# Minibinder interface with a Nostoc low-complexity protein

Target, a low-complexity protein from an unclassified Nostoc: MEITTEQLLTKYVAGERNFAGIDLKRATDTAGIELLKGANLRGINLRGANLHSADLKGVDLSRAELTGANLCSADLRGANLSEAILVGANLRSASLGSANLTCACLESANLIPI

Starting minibinder, 88 residues: SYPDNFPDNLLRALIRQIDTEDYGAENVTEESYEFFKELYKDLQKFIKKLEKEGKTDSLAYKLAKELASKVKKIIENYEEYVKEKGSQ

This is the structural model for those sequences.
């Protein structure tokens, strides 16, 4: 299911936490990028979600479920990923500068570009 | 780029990926070479920071040193490989 950044934030604020398997890609435009900056997505379920090349700068993804998520080329600079479950996540070419990965589960994550 | 601090779990994940995938010189791309060069630079900064803080007994320090050694060898092998091809 493909959704926009605005739809994601609207649903999250309304209390929805299950976004497993969503496709969050180029449906976000420049305005969408601004909406996610610093956004609170704590505890969100993004298991298996396609977040390829997503702009996630400064986003709070603490305690997020990201098992098997595709974060290839995502911009996670300054993101809070503390206690996130990233088992088997694809982080190849992701930008992680200043990200908080404290206590994140990174088993089988893919971190090195091909 | 990578975080200013390298938590143990990140260091372990990078070491494990290097140990399980084949980064012999012929399998290194320009993209992965640039990644390794940047990673090595960031690891050296982190190691130096821990040395200044007197934290050379930490698990993070030991893992960072191990990872830096593996990365340096990958970089050197690739650079030698490219040099040999360019000289022939």
């Amino acid at each position: 299911m493909e959704i926009t950044t605005e739809q994601l934030l609207t649903k999250y604020v309304a209390g929805e936490r299950n976004f497993a398997g969503i496709d969050l890609k180029r449906a976000t435009d420049t305005a969408g990028i601004e909406l996610l900056k610093g956004a609170n997505l704590r505890g969100i379920n993004l298991r298996g979600a396609n977040l390829h090349s997503a702009d996630l700068k400064g986003v709070d993804l603490s305690r997020a479920e990201l098992t098997g998520a595709n974060l290839c080329s995502a911009d996670l600079r300054g993101a809070n990923l503390s206690e996130a479950i990233l088992v088997g996540a694809n982080l190849r070419s992701a930008s992680l500068g200043s990200a908080n990965l404290t206590c994140a589960c990174l088993e089988s994550a893919n971190l090195i570009p091909i | 780029s990578y975080p200013d601090n390298f938590p143990d779990n990140l260091l372990r994940a990078l070491i494990r990926q290097i140990d399980t995938e084949d980064y012999g010189a012929e399998n290194v791309t320009e993209e992965s070479y640039e990644f390794f060069k940047e990673l090595y630079k960031d690891l050296q900064k982190f190691i130096k920071k821990l040395e200044k803080e007197g934290k050379t007994d930490s698990l993070a320090y030991k893992l960072a040193k191990e990872l830096a050694s593996k990365v340096k060898k990958i970089i050197e092998n690739y650079e030698e490989y490219v040099k040999e091809k360019g000289s022939q």

The site lies in the target's C-terminal loops, roughly Ala94 to Ile114, which offer exposed backbone and the nonpolar side chains of Leu96, Leu101, Leu106, Leu111, Ile112 and Pro113. The binder's N-terminal loop lies by target Leu96, helix 1 crosses the middle of the site, and helix 2 meets the target's tail.

All structures and binding changes here are computed predictions, with no measurement to confirm them. Each design is built on and compared with the parent sequence, meaning the best one so far.

## The N-terminal loop and the target's tail

Design 1. Predicted effect on affinity, D4L with S32Q: beneficial. Binder Leu4 rests against target Leu96, where aspartate has no lasting contact. Gln32, longer than the serine that only grazes target Pro113, hydrogen-bonds to that residue's backbone and lies against Ile114. The binder's first three residues give up some contacts, while Tyr2 gains target Gly97. Either substitution could explain the gain, and both enter the parent sequence.

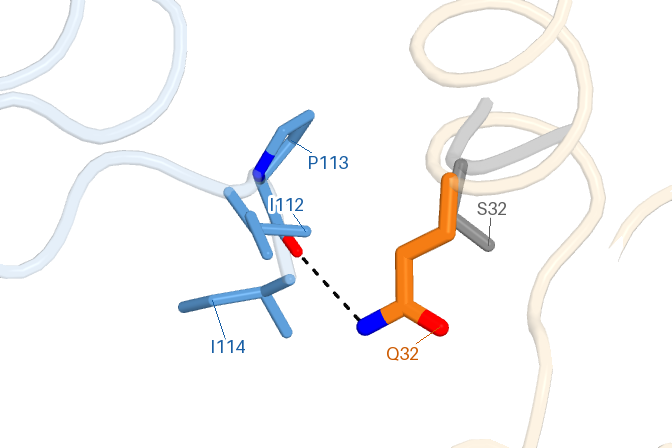
S32Q beside target Ile112, Pro113 and Ile114, with the old side chain gray, the new one orange and the target's residues blue. These views use one predicted model apiece and draw its polar contacts as dashes; the text counts only contacts that most of the models share.

Design 2. The predicted verdict on Y2K, L4Y and N5Y is reduced binding. Binder Tyr2 lies against target Arg77, Gly97 and Ser98, whereas Lys2 only brushes Ser98. Position 4 loses target Leu96, and position 5 loses its hydrogen bond to the backbone of target Ala99. The loop appears to loosen at several points, and the parent sequence stays.

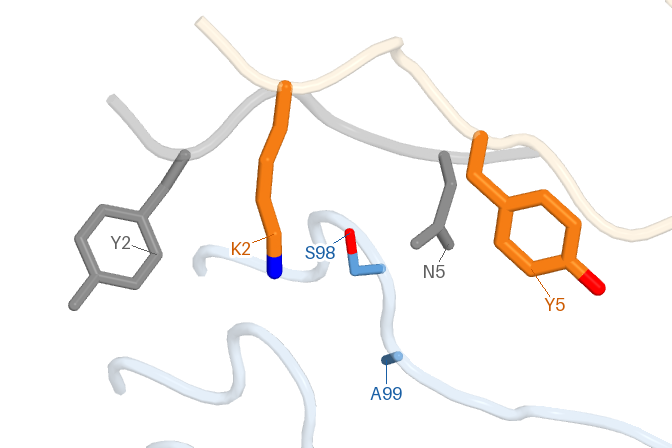
Y2K and N5Y near target Ser98 and Ala99, with the old binder laid onto the new pose.

Design 3. With Q17Y and Y23M, the result is predicted to be a far looser binder than the parent sequence. The complex cannot be modelled reliably, so new contacts are unknown. In the parent, binder Gln17 and Tyr23 both touch target Ile112, and the glutamine hydrogen-bonds to the backbone of Leu111 and Ile112. Tyrosine probably cannot reproduce that amide's donor and acceptor geometry, though losing the ring at 23 may also matter.

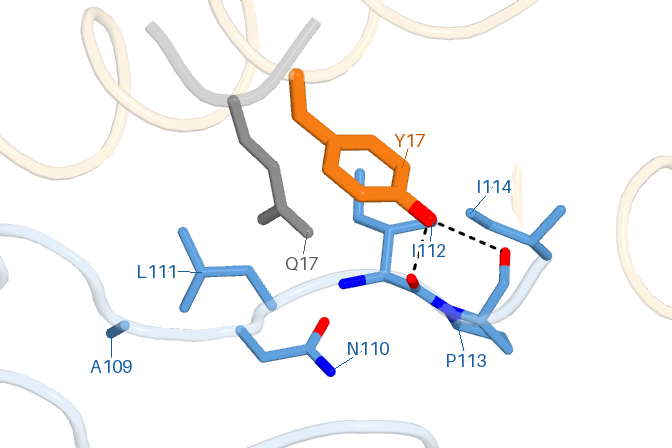
Q17Y beside the target stretch from Ala109 to Ile114.

Design 4. Effect on affinity, P3F with R16K: none expected. Binder position 3 trades a backbone hydrogen bond with target Ser98 for nonpolar contact with Leu96, and Tyr2 gains a backbone bond to that leucine. These shifts may cancel out. Neither arginine nor lysine at 16 engages the target steadily here. The parent sequence is kept.

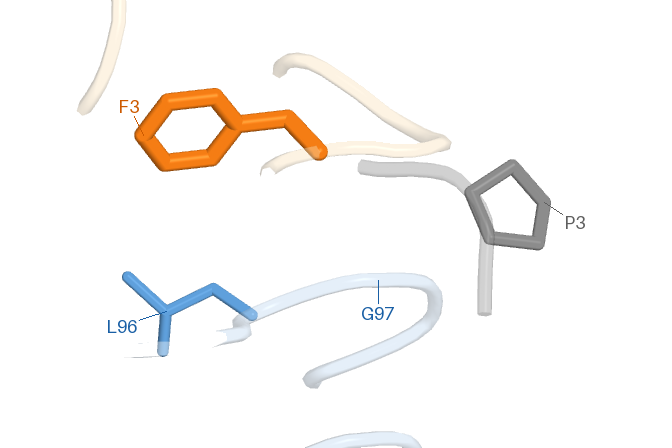
P3F near target Leu96 and Gly97, with the old binder laid onto the new pose.

## The leucine patch and the Ile112–Pro113 surface

Design 5. The computed verdict on L10R and F35T is greatly reduced binding. No dependable binding mode emerges. In the parent, binder Leu10 sits among target Leu101, Leu106 and Leu111, and Phe35 covers target Ile112 and Pro113. A charge among leucines and a small polar residue in place of a ring are both plausible causes.

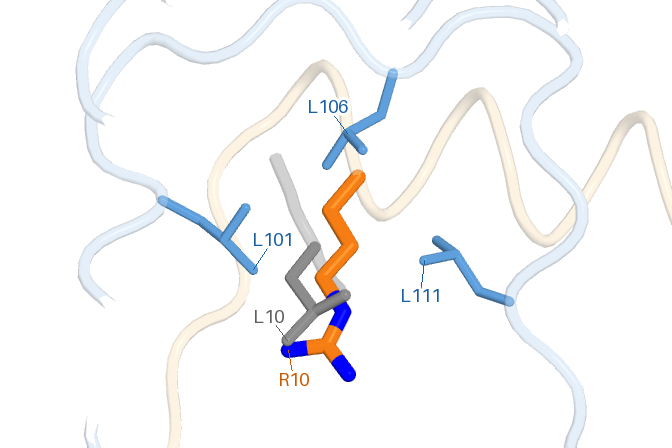
L10R among target Leu101, Leu106 and Leu111.

Design 6. Predicted effect on affinity, P7L with F35V: strongly detrimental. The binder's placement is again uncertain. Its original Pro7 touches target Leu101 and may stiffen the loop. Valine at 35 is nonpolar but probably too short to cover target Ile112 and Pro113 as a ring does. The two effects cannot be separated.

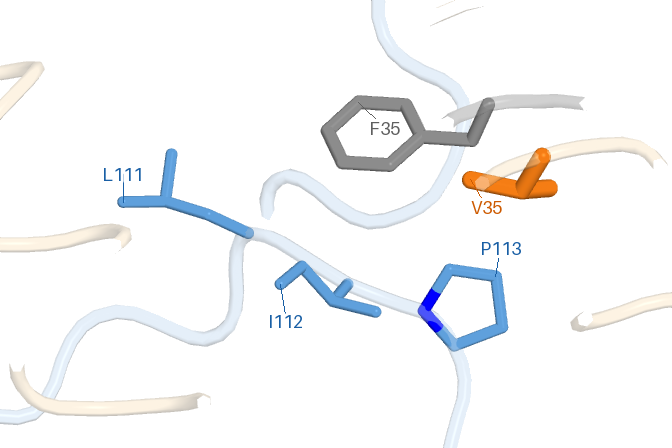
F35V beside target Leu111, Ile112 and Pro113.

Design 7. Here P3F, L10V and K70M are evaluated, and the result is modelled as a looser binder than the parent sequence. Binder Val10 keeps target Leu101 but no longer reaches Leu106 or Leu111, a likely cost of its shorter side chain. Phe3 only skims target Leu96, and position 70, in helix 3, makes no lasting contact either way. Binder Pro7 also loses target Leu101, while Asn9 gains Leu106.

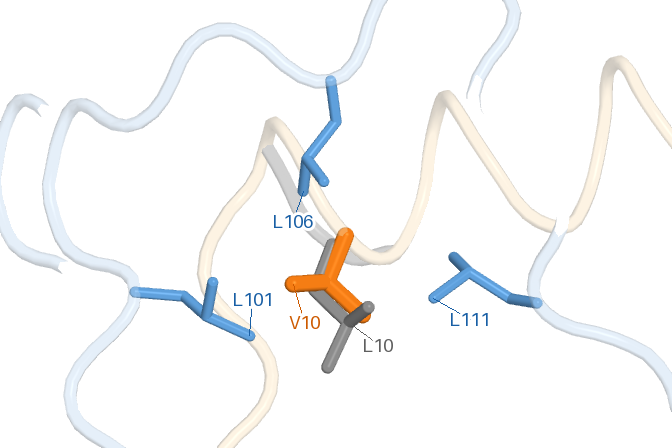
L10V facing target Leu101, Leu106 and Leu111.

Design 8. The predicted verdict on L10Y, L14H and Y23H is much weaker binding. Binder Tyr10 touches target Leu96 in place of Leu106, His14 still meets Leu111, and His23 keeps little of tyrosine's contact with Ile112. Much of the contact survives, so the cost may come from setting more polar groups against nonpolar side chains.

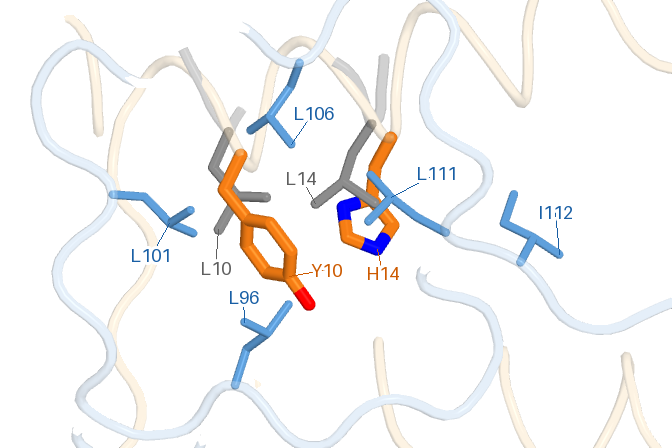
L10Y and L14H with target Leu96, Leu101, Leu106, Leu111 and Ile112.

Design 9. Expected effect on affinity, L4S with F35Y: beneficial. Binder Ser4 gives up target Leu96, but Ser1 now pairs with that residue's backbone, and Tyr2 lies against it while hydrogen-bonding to the backbone of target Leu111. Tyr35 covers target Ile112 and Pro113 as phenylalanine does. The rearranged loop may outweigh binder Leu10's loss of target Leu101 and Leu106, although neither substitution is tested alone. Both join the parent sequence.

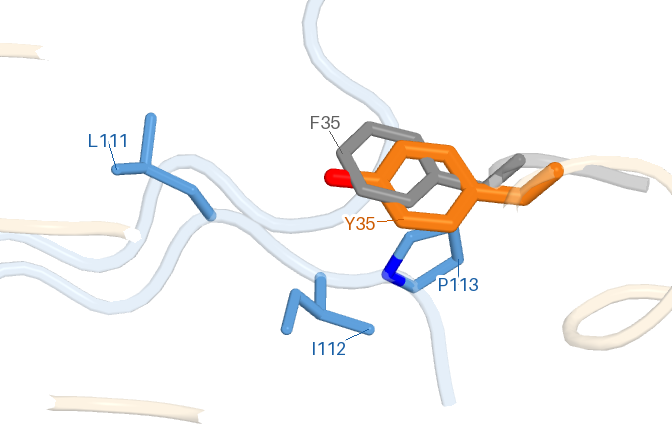
F35Y beside target Leu111, Ile112 and Pro113.

## Helices 1 and 2 around the target's tail

Design 10. With L14I, E21N and E31I, the result is predicted to be a tighter binder than the parent sequence. Binder Ile14 keeps the contact with target Leu111, and Ile31 settles against Pro113, which glutamate only grazes. Asn21 drops a salt bridge to target Arg92, and binder Ile18 eases away from Ile112. A better nonpolar fit may more than repay those losses. All three substitutions are carried forward.

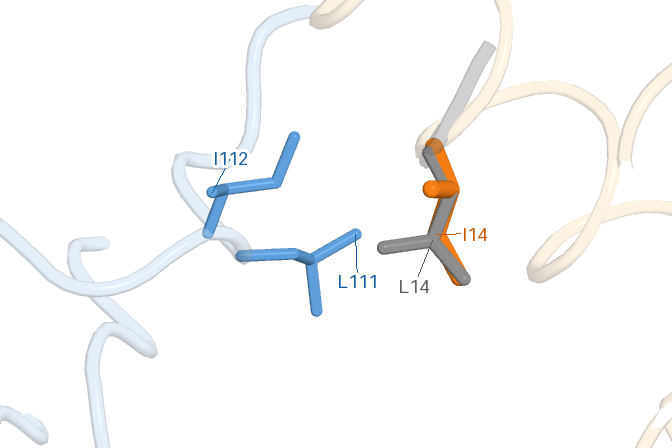
L14I next to target Leu111 and Ile112.

Design 11. The computed verdict on Y23V and I31Y is sharply reduced binding. Binder Val23 loses target Ile112 and scarcely reaches Ile114, while Tyr31 keeps Pro113. Binder Phe36 also leaves Ile112, and Tyr2 leaves target Leu96. Helix 1 gains contacts with the tail, but these apparently do not compensate.

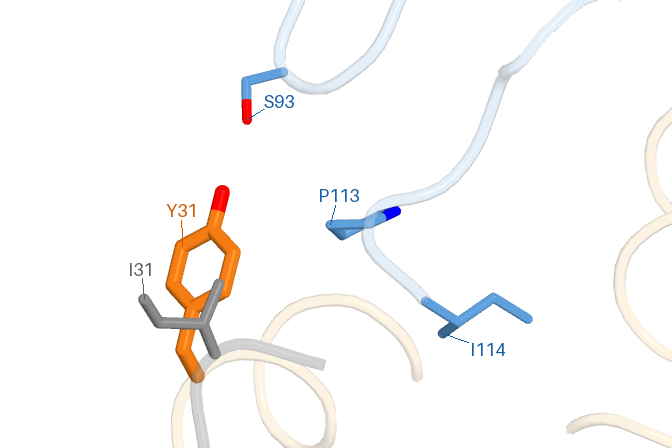
I31Y near target Ser93, Pro113 and Ile114.

Design 12. Predicted effect on affinity, R16N with I18M: strongly detrimental. In this parent sequence, binder Arg16 forms a salt bridge with target Glu107, which the short, neutral asparagine cannot make. Position 18 has only marginal contact with target Ile112 before and after. The lost charge pair is the visible explanation, but methionine could also disturb the binder's own packing.

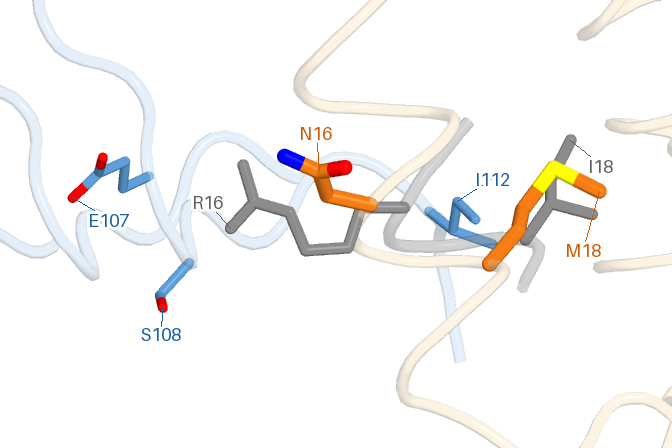
I18M and R16N with target Glu107, Ser108 and Ile112.

Design 13. Here R16W, Q17I and Y23F are evaluated, and the result is expected to bind far more loosely than the parent sequence. No trustworthy model of the complex results. Chemically, binder Trp16 cannot form the salt bridge to target Glu107, and Ile17 has no amide to bond with the backbone of target Leu111 and Ile112. Phe23 removes a hydroxyl from the ring that meets Ile112. Any of these may contribute.

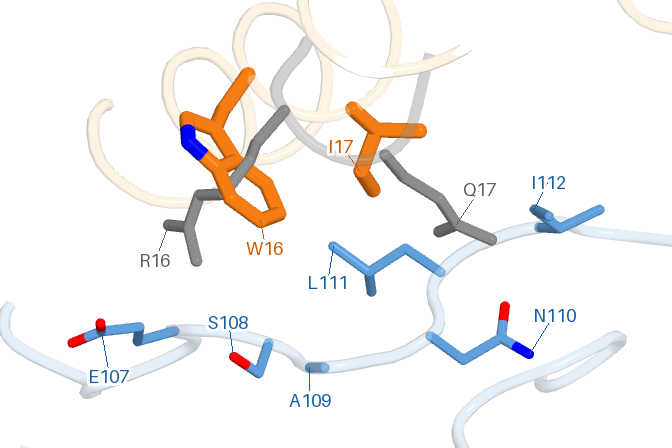
Q17I and R16W along the target stretch from Glu107 to Ile112.

## The Leu96 edge and the helix faces

Design 14. The predicted verdict on P3F and I14L is greatly reduced binding. Binder position 3 still touches target Leu96, and 14 still touches Leu111. The loop shifts, however: Ser1 and Tyr2 lose their holds on those two target residues, while Tyr2 and Ser4 bond to the backbone of target Gly97 and Ser98. P3F appears in the neutral design 4, so the cost may depend on this parent's loop arrangement or come from Leu14.

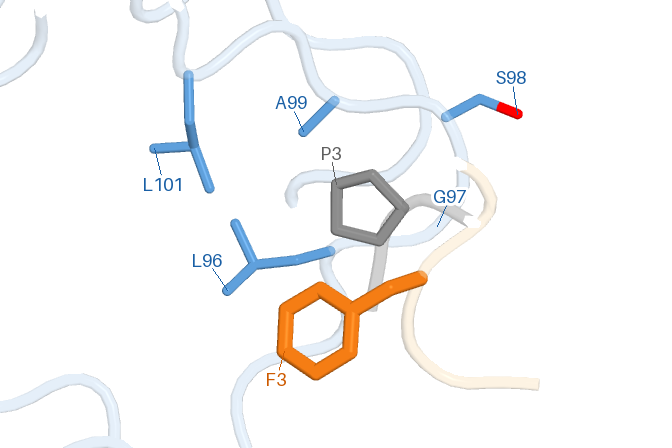
P3F with target Leu96, Gly97, Ser98, Ala99 and Leu101.

Design 15. Expected effect on affinity, S1I with Y23F: detrimental. Binder Ile1 still hydrogen-bonds to target Leu96 and Gly97, now wholly through its backbone, and Phe23 stays against target Ile112. Each substitution removes a hydroxyl, but the contacts do not clearly explain the decline.

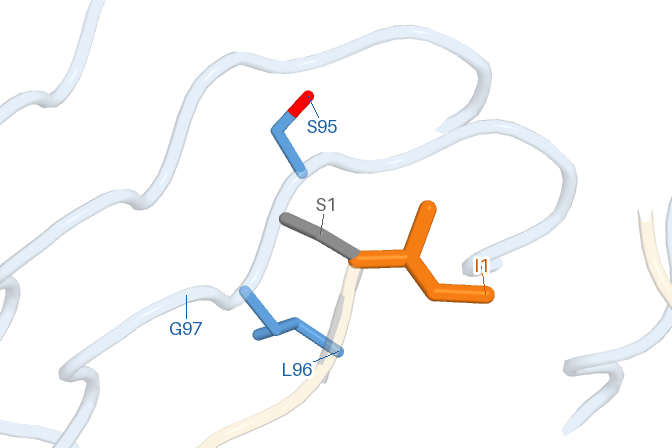
S1I beside target Ser95, Leu96 and Gly97.

Design 16. With I14L, I31E and Y35F, each a return to the starting residue, the result is predicted to be a far looser binder than the parent sequence. All three keep their target partners among Leu111, Ile112 and Pro113, and only binder Asn9's contact with target Leu106 disappears. The contacts do not account for so large a drop, though a charge beside Pro113 or subtler changes of shape could contribute.

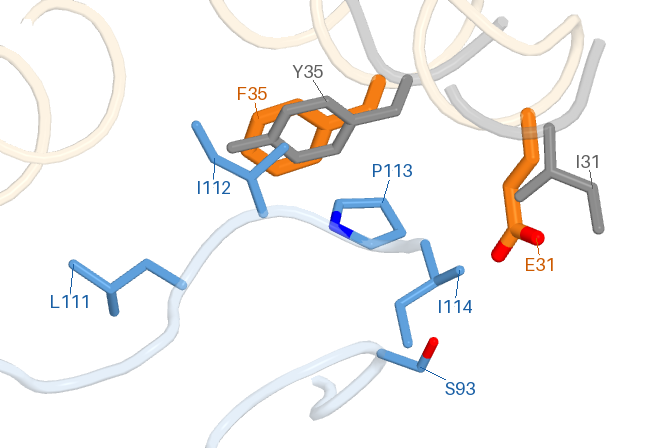
Y35F and I31E with target Ser93 and Leu111 to Ile114.

## The whole interface

The best sequence overall is design 10: SYPSNFPDNLLRAIIRQIDTNDYGAENVTEIQYEYFKELYKDLQKFIKKLEKEGKTDSLAYKLAKELASKVKKIIENYEEYVKEKGSQ

It differs from the start by D4S, L14I, E21N, E31I, S32Q and F35Y. It is predicted to bind far better, and its interface is modelled with confidence.

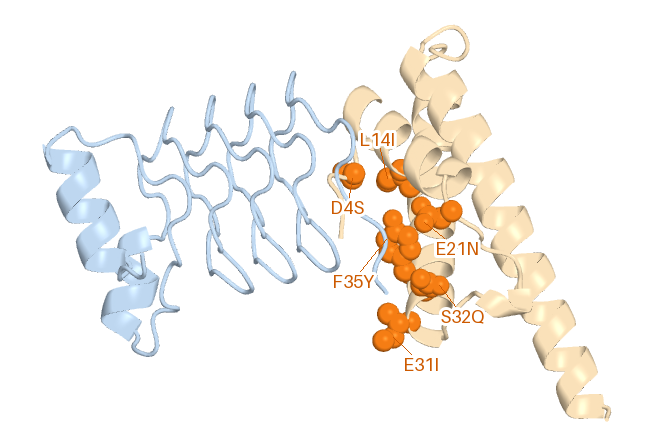
The final complex, with the target pale blue, the binder pale orange and side chains that differ from the start as orange spheres.

The predictions favor a binder that covers the target's nonpolar side chains and hydrogen-bonds to the backbone beside them. Because every design changes several residues, preferences at single positions are inferences.

On the nonpolar face, they favor binder Leu10 and Ile14 around target Leu111, Pro7 by Leu101, and Ile31 by Pro113, with the aromatic Tyr23, Tyr35 and Phe36 around Ile112. For the target's backbone, they favor amides at binder Asn9, Gln17 and Gln32, supported by Thr29 and by Ser1 and Tyr2 in the N-terminal loop. Binder Arg16 supplies a positive charge opposite target Glu107, whereas the salt bridge to target Arg92 appears dispensable.

The predictions disfavor designs with a charged, polar or shorter residue at binder position 10, a small residue at 35, or a replacement for Gln17 or Tyr23. They also disfavor designs that remove the charge at 16 or, once Ile14 and Ile31 are in place, exchange either one, even when the new residue touches the same part of the target.